Q: What is the starting design, and how does it sit?

A: It is a three-helix minibinder against the protein component of ribonuclease P from Bacteroidota. Structures and outcomes here are computed, so effects on binding are plausible estimates rather than measurements.

Q: Which sequences are involved?

Target: MWIEKTIPIKMNKVSTLNRLKGKELIDALFRKGTVRRSKHLLLKVLEAKESETVLYVGVSVPKRNFKRAVDRNKIKRQLRIALKNAEENIPFSGACMLIYTGRKHPLTSELVEGVKELFGQSNSVD

Starting binder: PSRAERELRFATTADEIEAFIEAVDEPEDKRELARELISVMEEAAIEFRHNPRMRRLVRIEMKIARGYL

Folding the sequences together gives this model.
């Protein structure tokens, strides 16, 4: 009787999400990244070469839309949950920044949908 | 690129200012990035001086970036 070791599953381009850090990577993302938009989300993306399997991710909520830190921190937590929910659908590696641009407190389900939409786009400029 | 495309890209950049500065951990690195962004905002102030909405956005984001110096 054969017990076969799990067949390697060829996964998408991303196998790990890490916190975006490092001044040079952040500067490169800002200067060279491409923009994707959905209703209340902005995603800036700098894709890595095909051999990379890590996506460095930052999340942000602008102070001009949410003056209280507690509100911003709650939404950031929701964004990270949405990213985790969408992790298997991420088609690229490299660096990205996810920004909540809405003015009202979102539902986490809305953020999950928006994040999946953003990762499904190839370019935000049509 | 058209003016509308440049204005949209600038507005997107303004939404990014705080996000990118806060992503950098070291205080001196934050200051360096803030100085770079201030330079970008100064150029934008000239380019979009005819657009009241853009002028206000530049003022707001410049104040945010200068808060990191």
């Amino acid at each position: 009787m054969w017990i076969e070791k799990t067949i390697p599953i060829k996964m998408n381009k991303v196998s790990t999400l890490n916190r975006l850090k490092g001044k040079e990577l952040i500067d490169a993302l800002f200067r060279k990244g491409t923009v994707r938009r959905s209703k209340h989300l902005l995603l800036k993306v700098l894709e890595a070469k095909e051999s990379e399997t890590v996506l460095y991710v930052g999340v942000s909520v602008p102070k001009r839309n949410f003056k209280r830190a507690v509100d911003r921190n709650k939404i950031k937590r929701q964004l990270r949950i949405a990213l985790k929910n969408a992790e298997e659908n991420i088609p690229f590696s490299g660096a990205c920044m996810l920004i909540y641009t809405g003015r009202k407190h979102p539902l986490t389900s809305e953020l999950v949908e928006g994040v999946k939409e953003l990762f499904g786009q190839s370019n935000s400029v049509d | 690129p058209s003016r509308a495309e440049r204005e949209l890209r600038f507005a997107t950049t303004a939404d990014e200012i705080e996000a990118f500065i806060e992503a950098v951990d070291e205080p001196e690195d934050k200051r360096e990035l803030a100085r770079e962004l201030i330079s970008v905002m100064e150029e934008a102030a000239i380019e979009f001086r005819h657009n009241p909405r853009m002028r206000r956005l530049v003022r707001i984001e410049m104040k945010i970036a200068r808060g990191y110096l």

A: Binder helix 1 lies across the target's strands, with F20 among target I26, L29, F30, K44 and M97. Binder D15 and E16 form salt bridges with target R64 and K44, while helix 2 reaches target K23 and F30.

Q: What does E32Y, in helix 2, do?

A: The modelled interaction gets much stronger, making this the parent. Tyrosine gives up the salt bridge to target K23 but rests against K23 and D27, hydrogen-bonding to the latter. The binder also repositions, bringing F20 against target L42 and I99, so the gain may not be purely local.

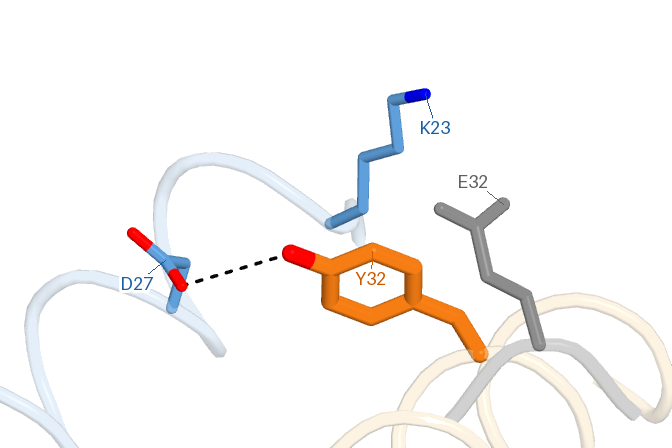
E32Y beside target K23 and D27, with the old side chain gray, the new one orange and target residues blue. In every panel, a dashed line is a polar contact in that particular model; the discussion ignores those that don't recur across predictions.

Q: And L37I, further along that helix?

A: It is predicted to be neutral, and the parent stays. Both side chains touch target F30, which apparently accepts either shape.

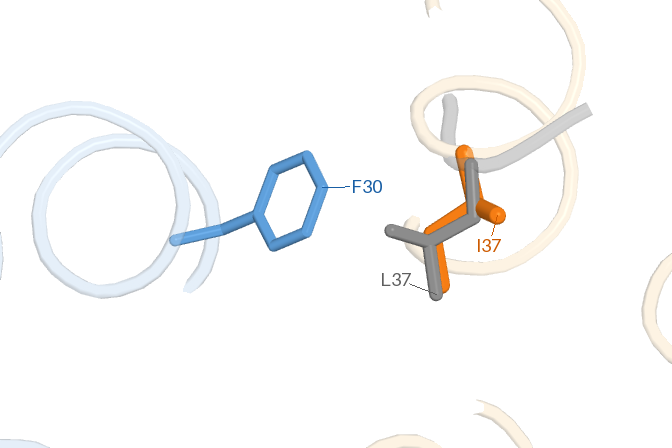
L37I beside target F30.

Q: What about its neighbour, E36D?

A: This is predicted to be strongly deleterious. Both acids pair with target R31 and sit near the like-charged D27. With the shorter one, binder Y32 loses its hydrogen bond to D27 and V24 leaves target L20, suggesting an indirect cost.

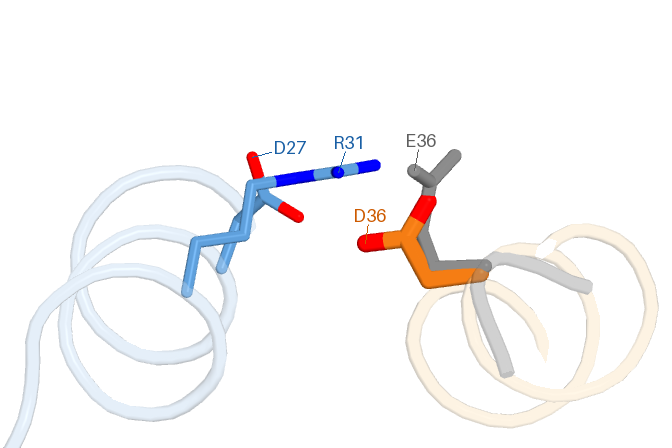
E36D with target D27 and R31.

Q: How does R9K fare in helix 1?

A: It is predicted to be tolerated, without displacing the parent. Arginine touches target D126 and lysine finds no lasting partner, so that contact seems dispensable.

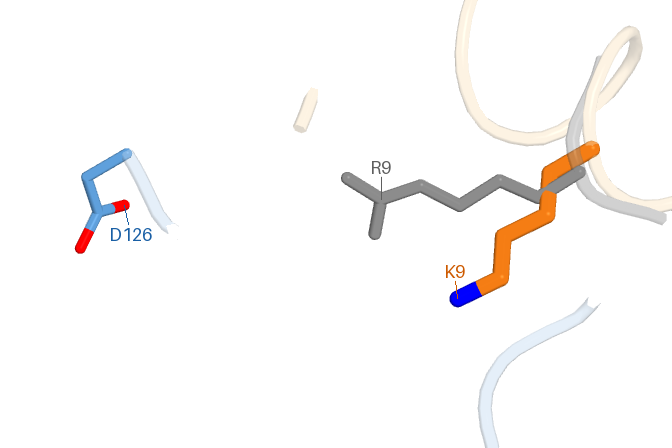
R9K near target D126.

Q: What happens with L37F?

A: Predicted binding hardly changes, so leucine stays. The ring also meets target F30, with no apparent reward for its bulk.

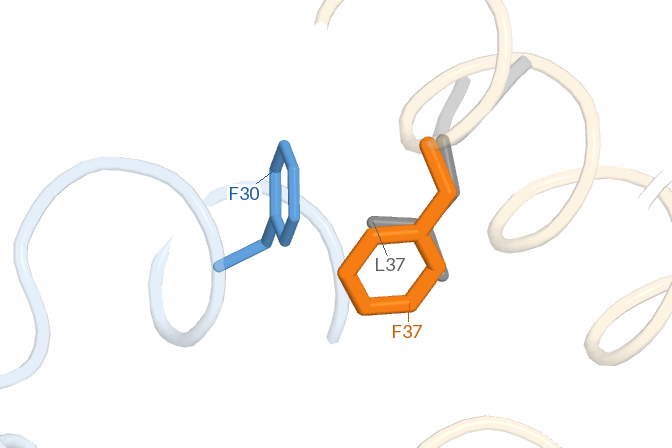
L37F beside target F30.

Q: And F20Y/D25E/Y32E together?

A: They are predicted to impair binding severely, and the binder cannot be placed reliably. Position 20 adds a hydroxyl in largely nonpolar surroundings, loop residue 25 lengthens the acid that paired with target R19, and position 32 loses its ring. Their effects cannot be separated.

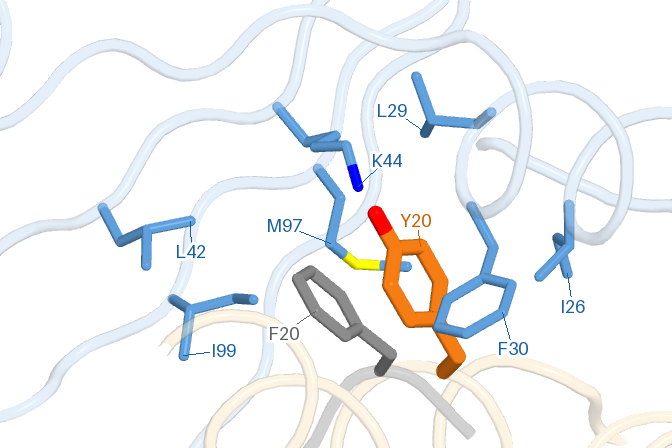
F20Y among target I26, L29, F30, L42, K44, M97 and I99.

Q: What does D25Q do alone?

A: The modelled interaction gets much weaker. The salt bridge to target R19 disappears, and binder V24 and D29 lose target L20 and G22. The charge plausibly holds this loop against the target.

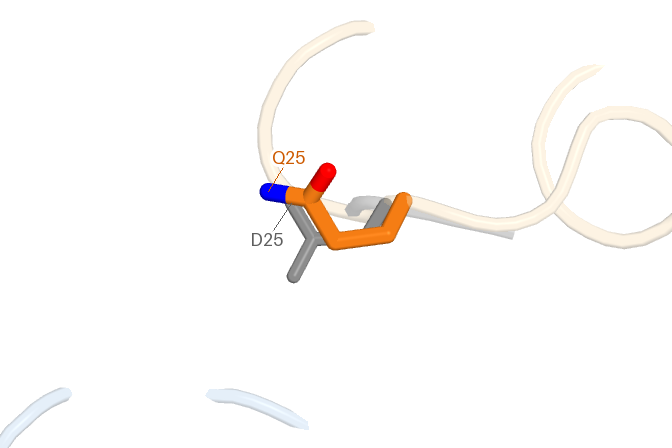
D25Q, with the old binder overlaid on the new pose and no target residue near enough to draw.

Q: What about E18P, within helix 1?

A: It is predicted to be damaging. Glutamate touches target K63 and hydrogen-bonds to its backbone, whereas proline does neither. Proline may also distort the helix.

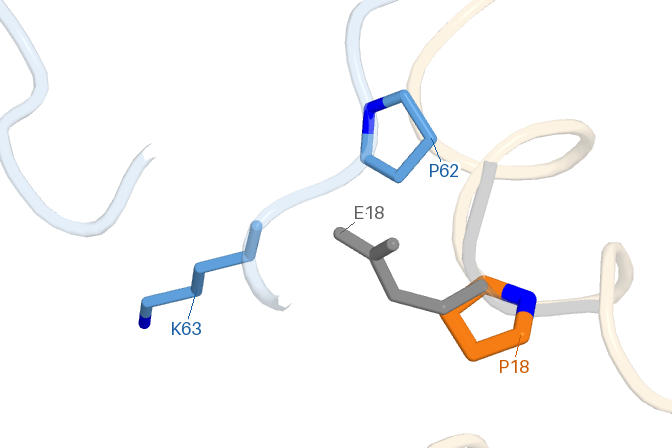
E18P near target P62 and K63.

Q: How does F20Q/V24E/D25Q turn out?

A: It is predicted to be highly deleterious, leaving the binder's placement uncertain. Polar groups replace both the ring in the hydrophobic patch and the valine against target L20 and I26. However, D25Q alone could account for the decline.

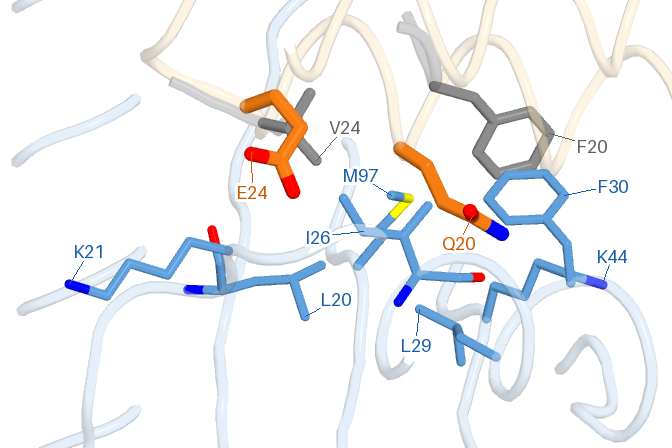
F20Q/V24E overlaid on the earlier pose, with target L20, K21, I26, L29, F30, K44 and M97.

Q: And F20L/D25L/Y32H?

A: Predicted binding falls sharply, again without a dependable arrangement. Leucine 25 cannot form the salt bridge to target R19, and positions 20 and 32 both shrink. No single substitution can be blamed.

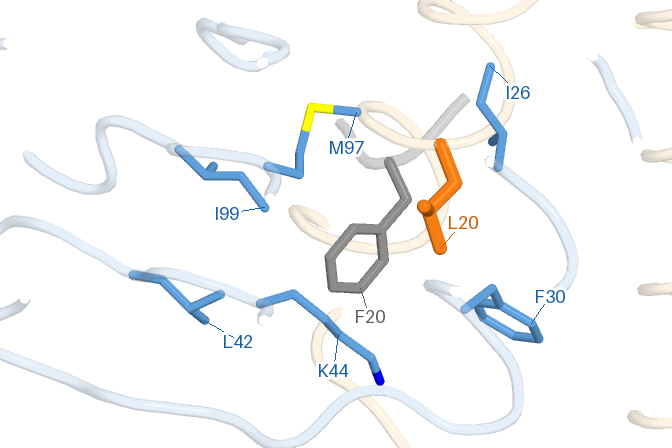
F20L among target I26, F30, L42, K44, M97 and I99.

Q: The next step is A11S, in helix 1. What follows?

A: It is predicted to be strongly beneficial and joins E32Y in the parent. Neither residue keeps a target contact, so local contacts do not explain it. The binder resettles, restoring the salt bridges from D15 and E16 to target R64 and K44 that E32Y had lost, while E18 leaves target K63.

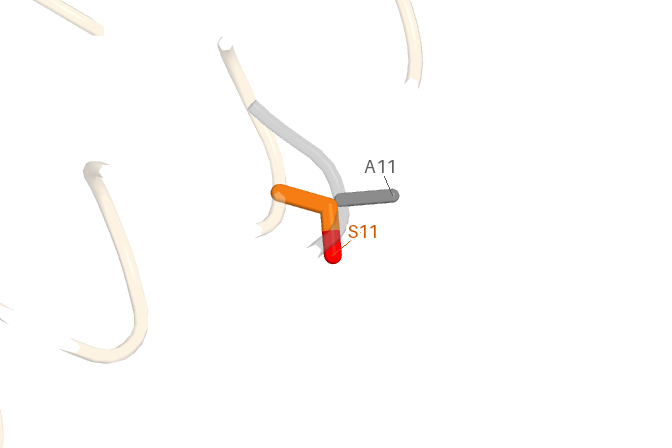
A11S, with the old binder overlaid on the new pose and no target residue within drawing range.

Q: What does F20V/E22W/Y68D do to this parent?

A: It is predicted to be very damaging, and no trustworthy complex emerges. Valine offers less surface to target I26, L29, F30 and M97. Tryptophan cannot keep E22's salt bridges to target R72 and K76, and helix 3 loses the tyrosine that hydrogen-bonds to target K63. Any of these could contribute.

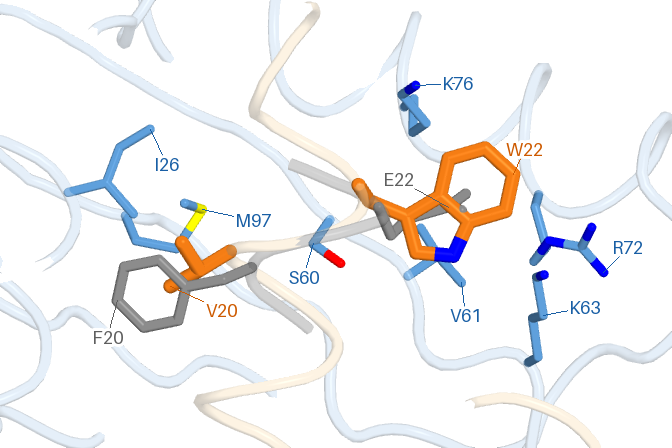
F20V/E22W with target I26, S60, V61, K63, R72, K76 and M97.

Q: And V24I, in the loop?

A: The modelled interaction weakens greatly. Isoleucine keeps target I26 but trades L20 for M97. The binder moves and loses its salt bridges to target R64 and K44, so the extra bulk may disturb the seating of helix 1.

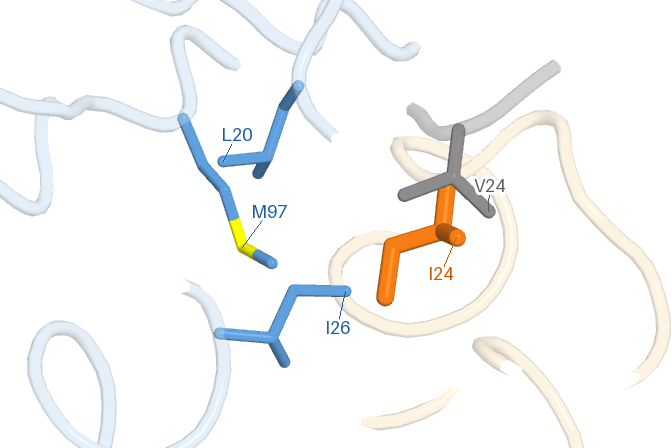
V24I with target L20, I26 and M97.

Q: What about D29N, in helix 2?

A: It is predicted to be neutral and is not kept. Aspartate touches target G22 and I26 and hydrogen-bonds to the G22 backbone, while asparagine only grazes K23. The binder adjusts, and new contacts from T12 to target R37 and L42 may compensate.

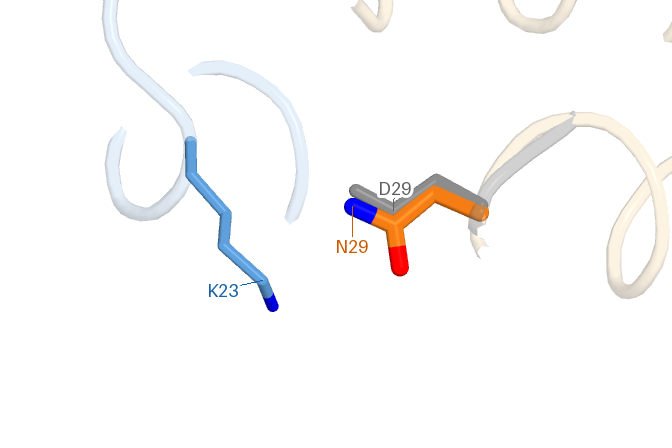
D29N near target K23, with the old binder overlaid on the new pose.

Q: How does E16L/Y32E/I46K fare?

A: It is predicted to improve binding and becomes the parent. Position 16 exchanges its F30 contact and K44 salt bridge for nonpolar contact with target L42, K44 and I99. Position 32 lets go of target K23 and D27, and position 46 stays off the interface. Leucine is a plausible contributor, but the binder also shifts, and no variant isolates it.

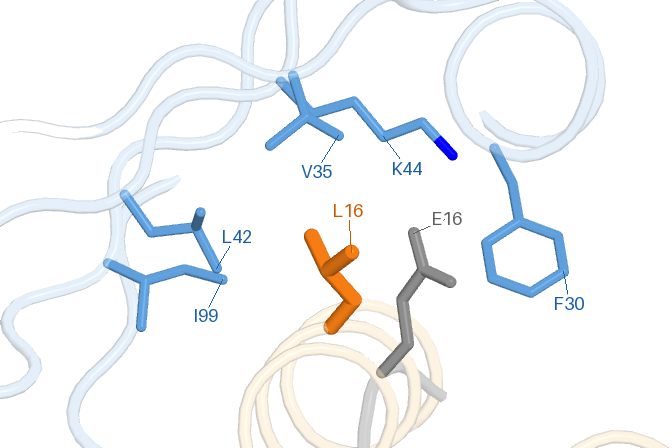
E16L with target F30, V35, L42, K44 and I99.

Q: And D15E/E18D/F20E, all in helix 1?

A: The combination is predicted to be deleterious. E15 keeps the salt bridge to target R64 and adds one to R37, but D18 loses target P62 and K63. E20 retains only F30 from the hydrophobic patch and approaches the like-charged target D27. These losses probably outweigh the gain.

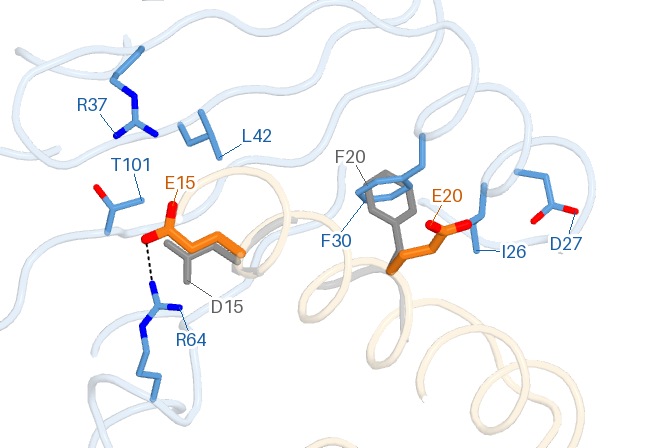
D15E/F20E with target I26, D27, F30, R37, L42, R64 and T101.

Q: Which design is best overall?

A: The one carrying A11S/E16L/I46K, with position 32 back to glutamate. It is predicted to bind far better than the start, with a confidently modelled interface.

Final binder: PSRAERELRFSTTADLIEAFIEAVDEPEDKRELARELISVMEEAAKEFRHNPRMRRLVRIEMKIARGYL

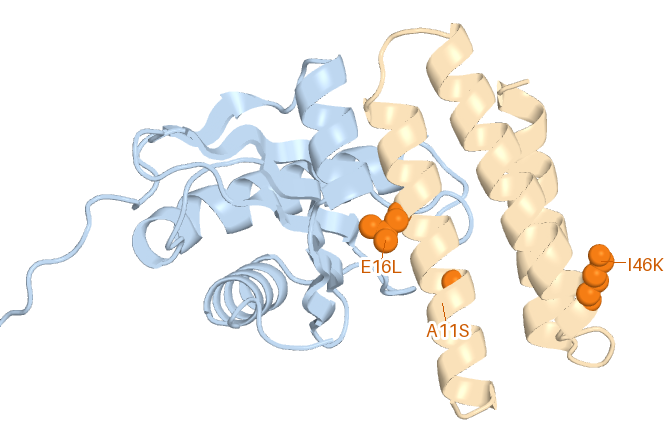
The final complex, with the target pale blue, the binder pale orange and side chains differing from the start as orange spheres.

Q: What does this target want from a binder?

A: The predictions favor a hydrophobic centre on helix 1, with L16, I17, A19 and F20 covering target I26, L29, F30, L42, M97 and I99. Every replacement of F20 fares worse, though always alongside other substitutions.

Around that centre, they favor acids facing the target's basic residues: binder D15 and E61 at R64, E18 at K63, E22 at K76 and D29 at K23, although asparagine is tolerated at 29 in an earlier parent. Binder T12 and Y68 add hydrogen bonds to target R37 and K63. Serine is favored at 11 for unclear reasons, tyrosine at 32 helps in one setting but is not essential, and 37 accepts several hydrophobic shapes.

The predictions argue against proline at 18, enlarging V24 to isoleucine, removing the charge of D25 and shortening E36.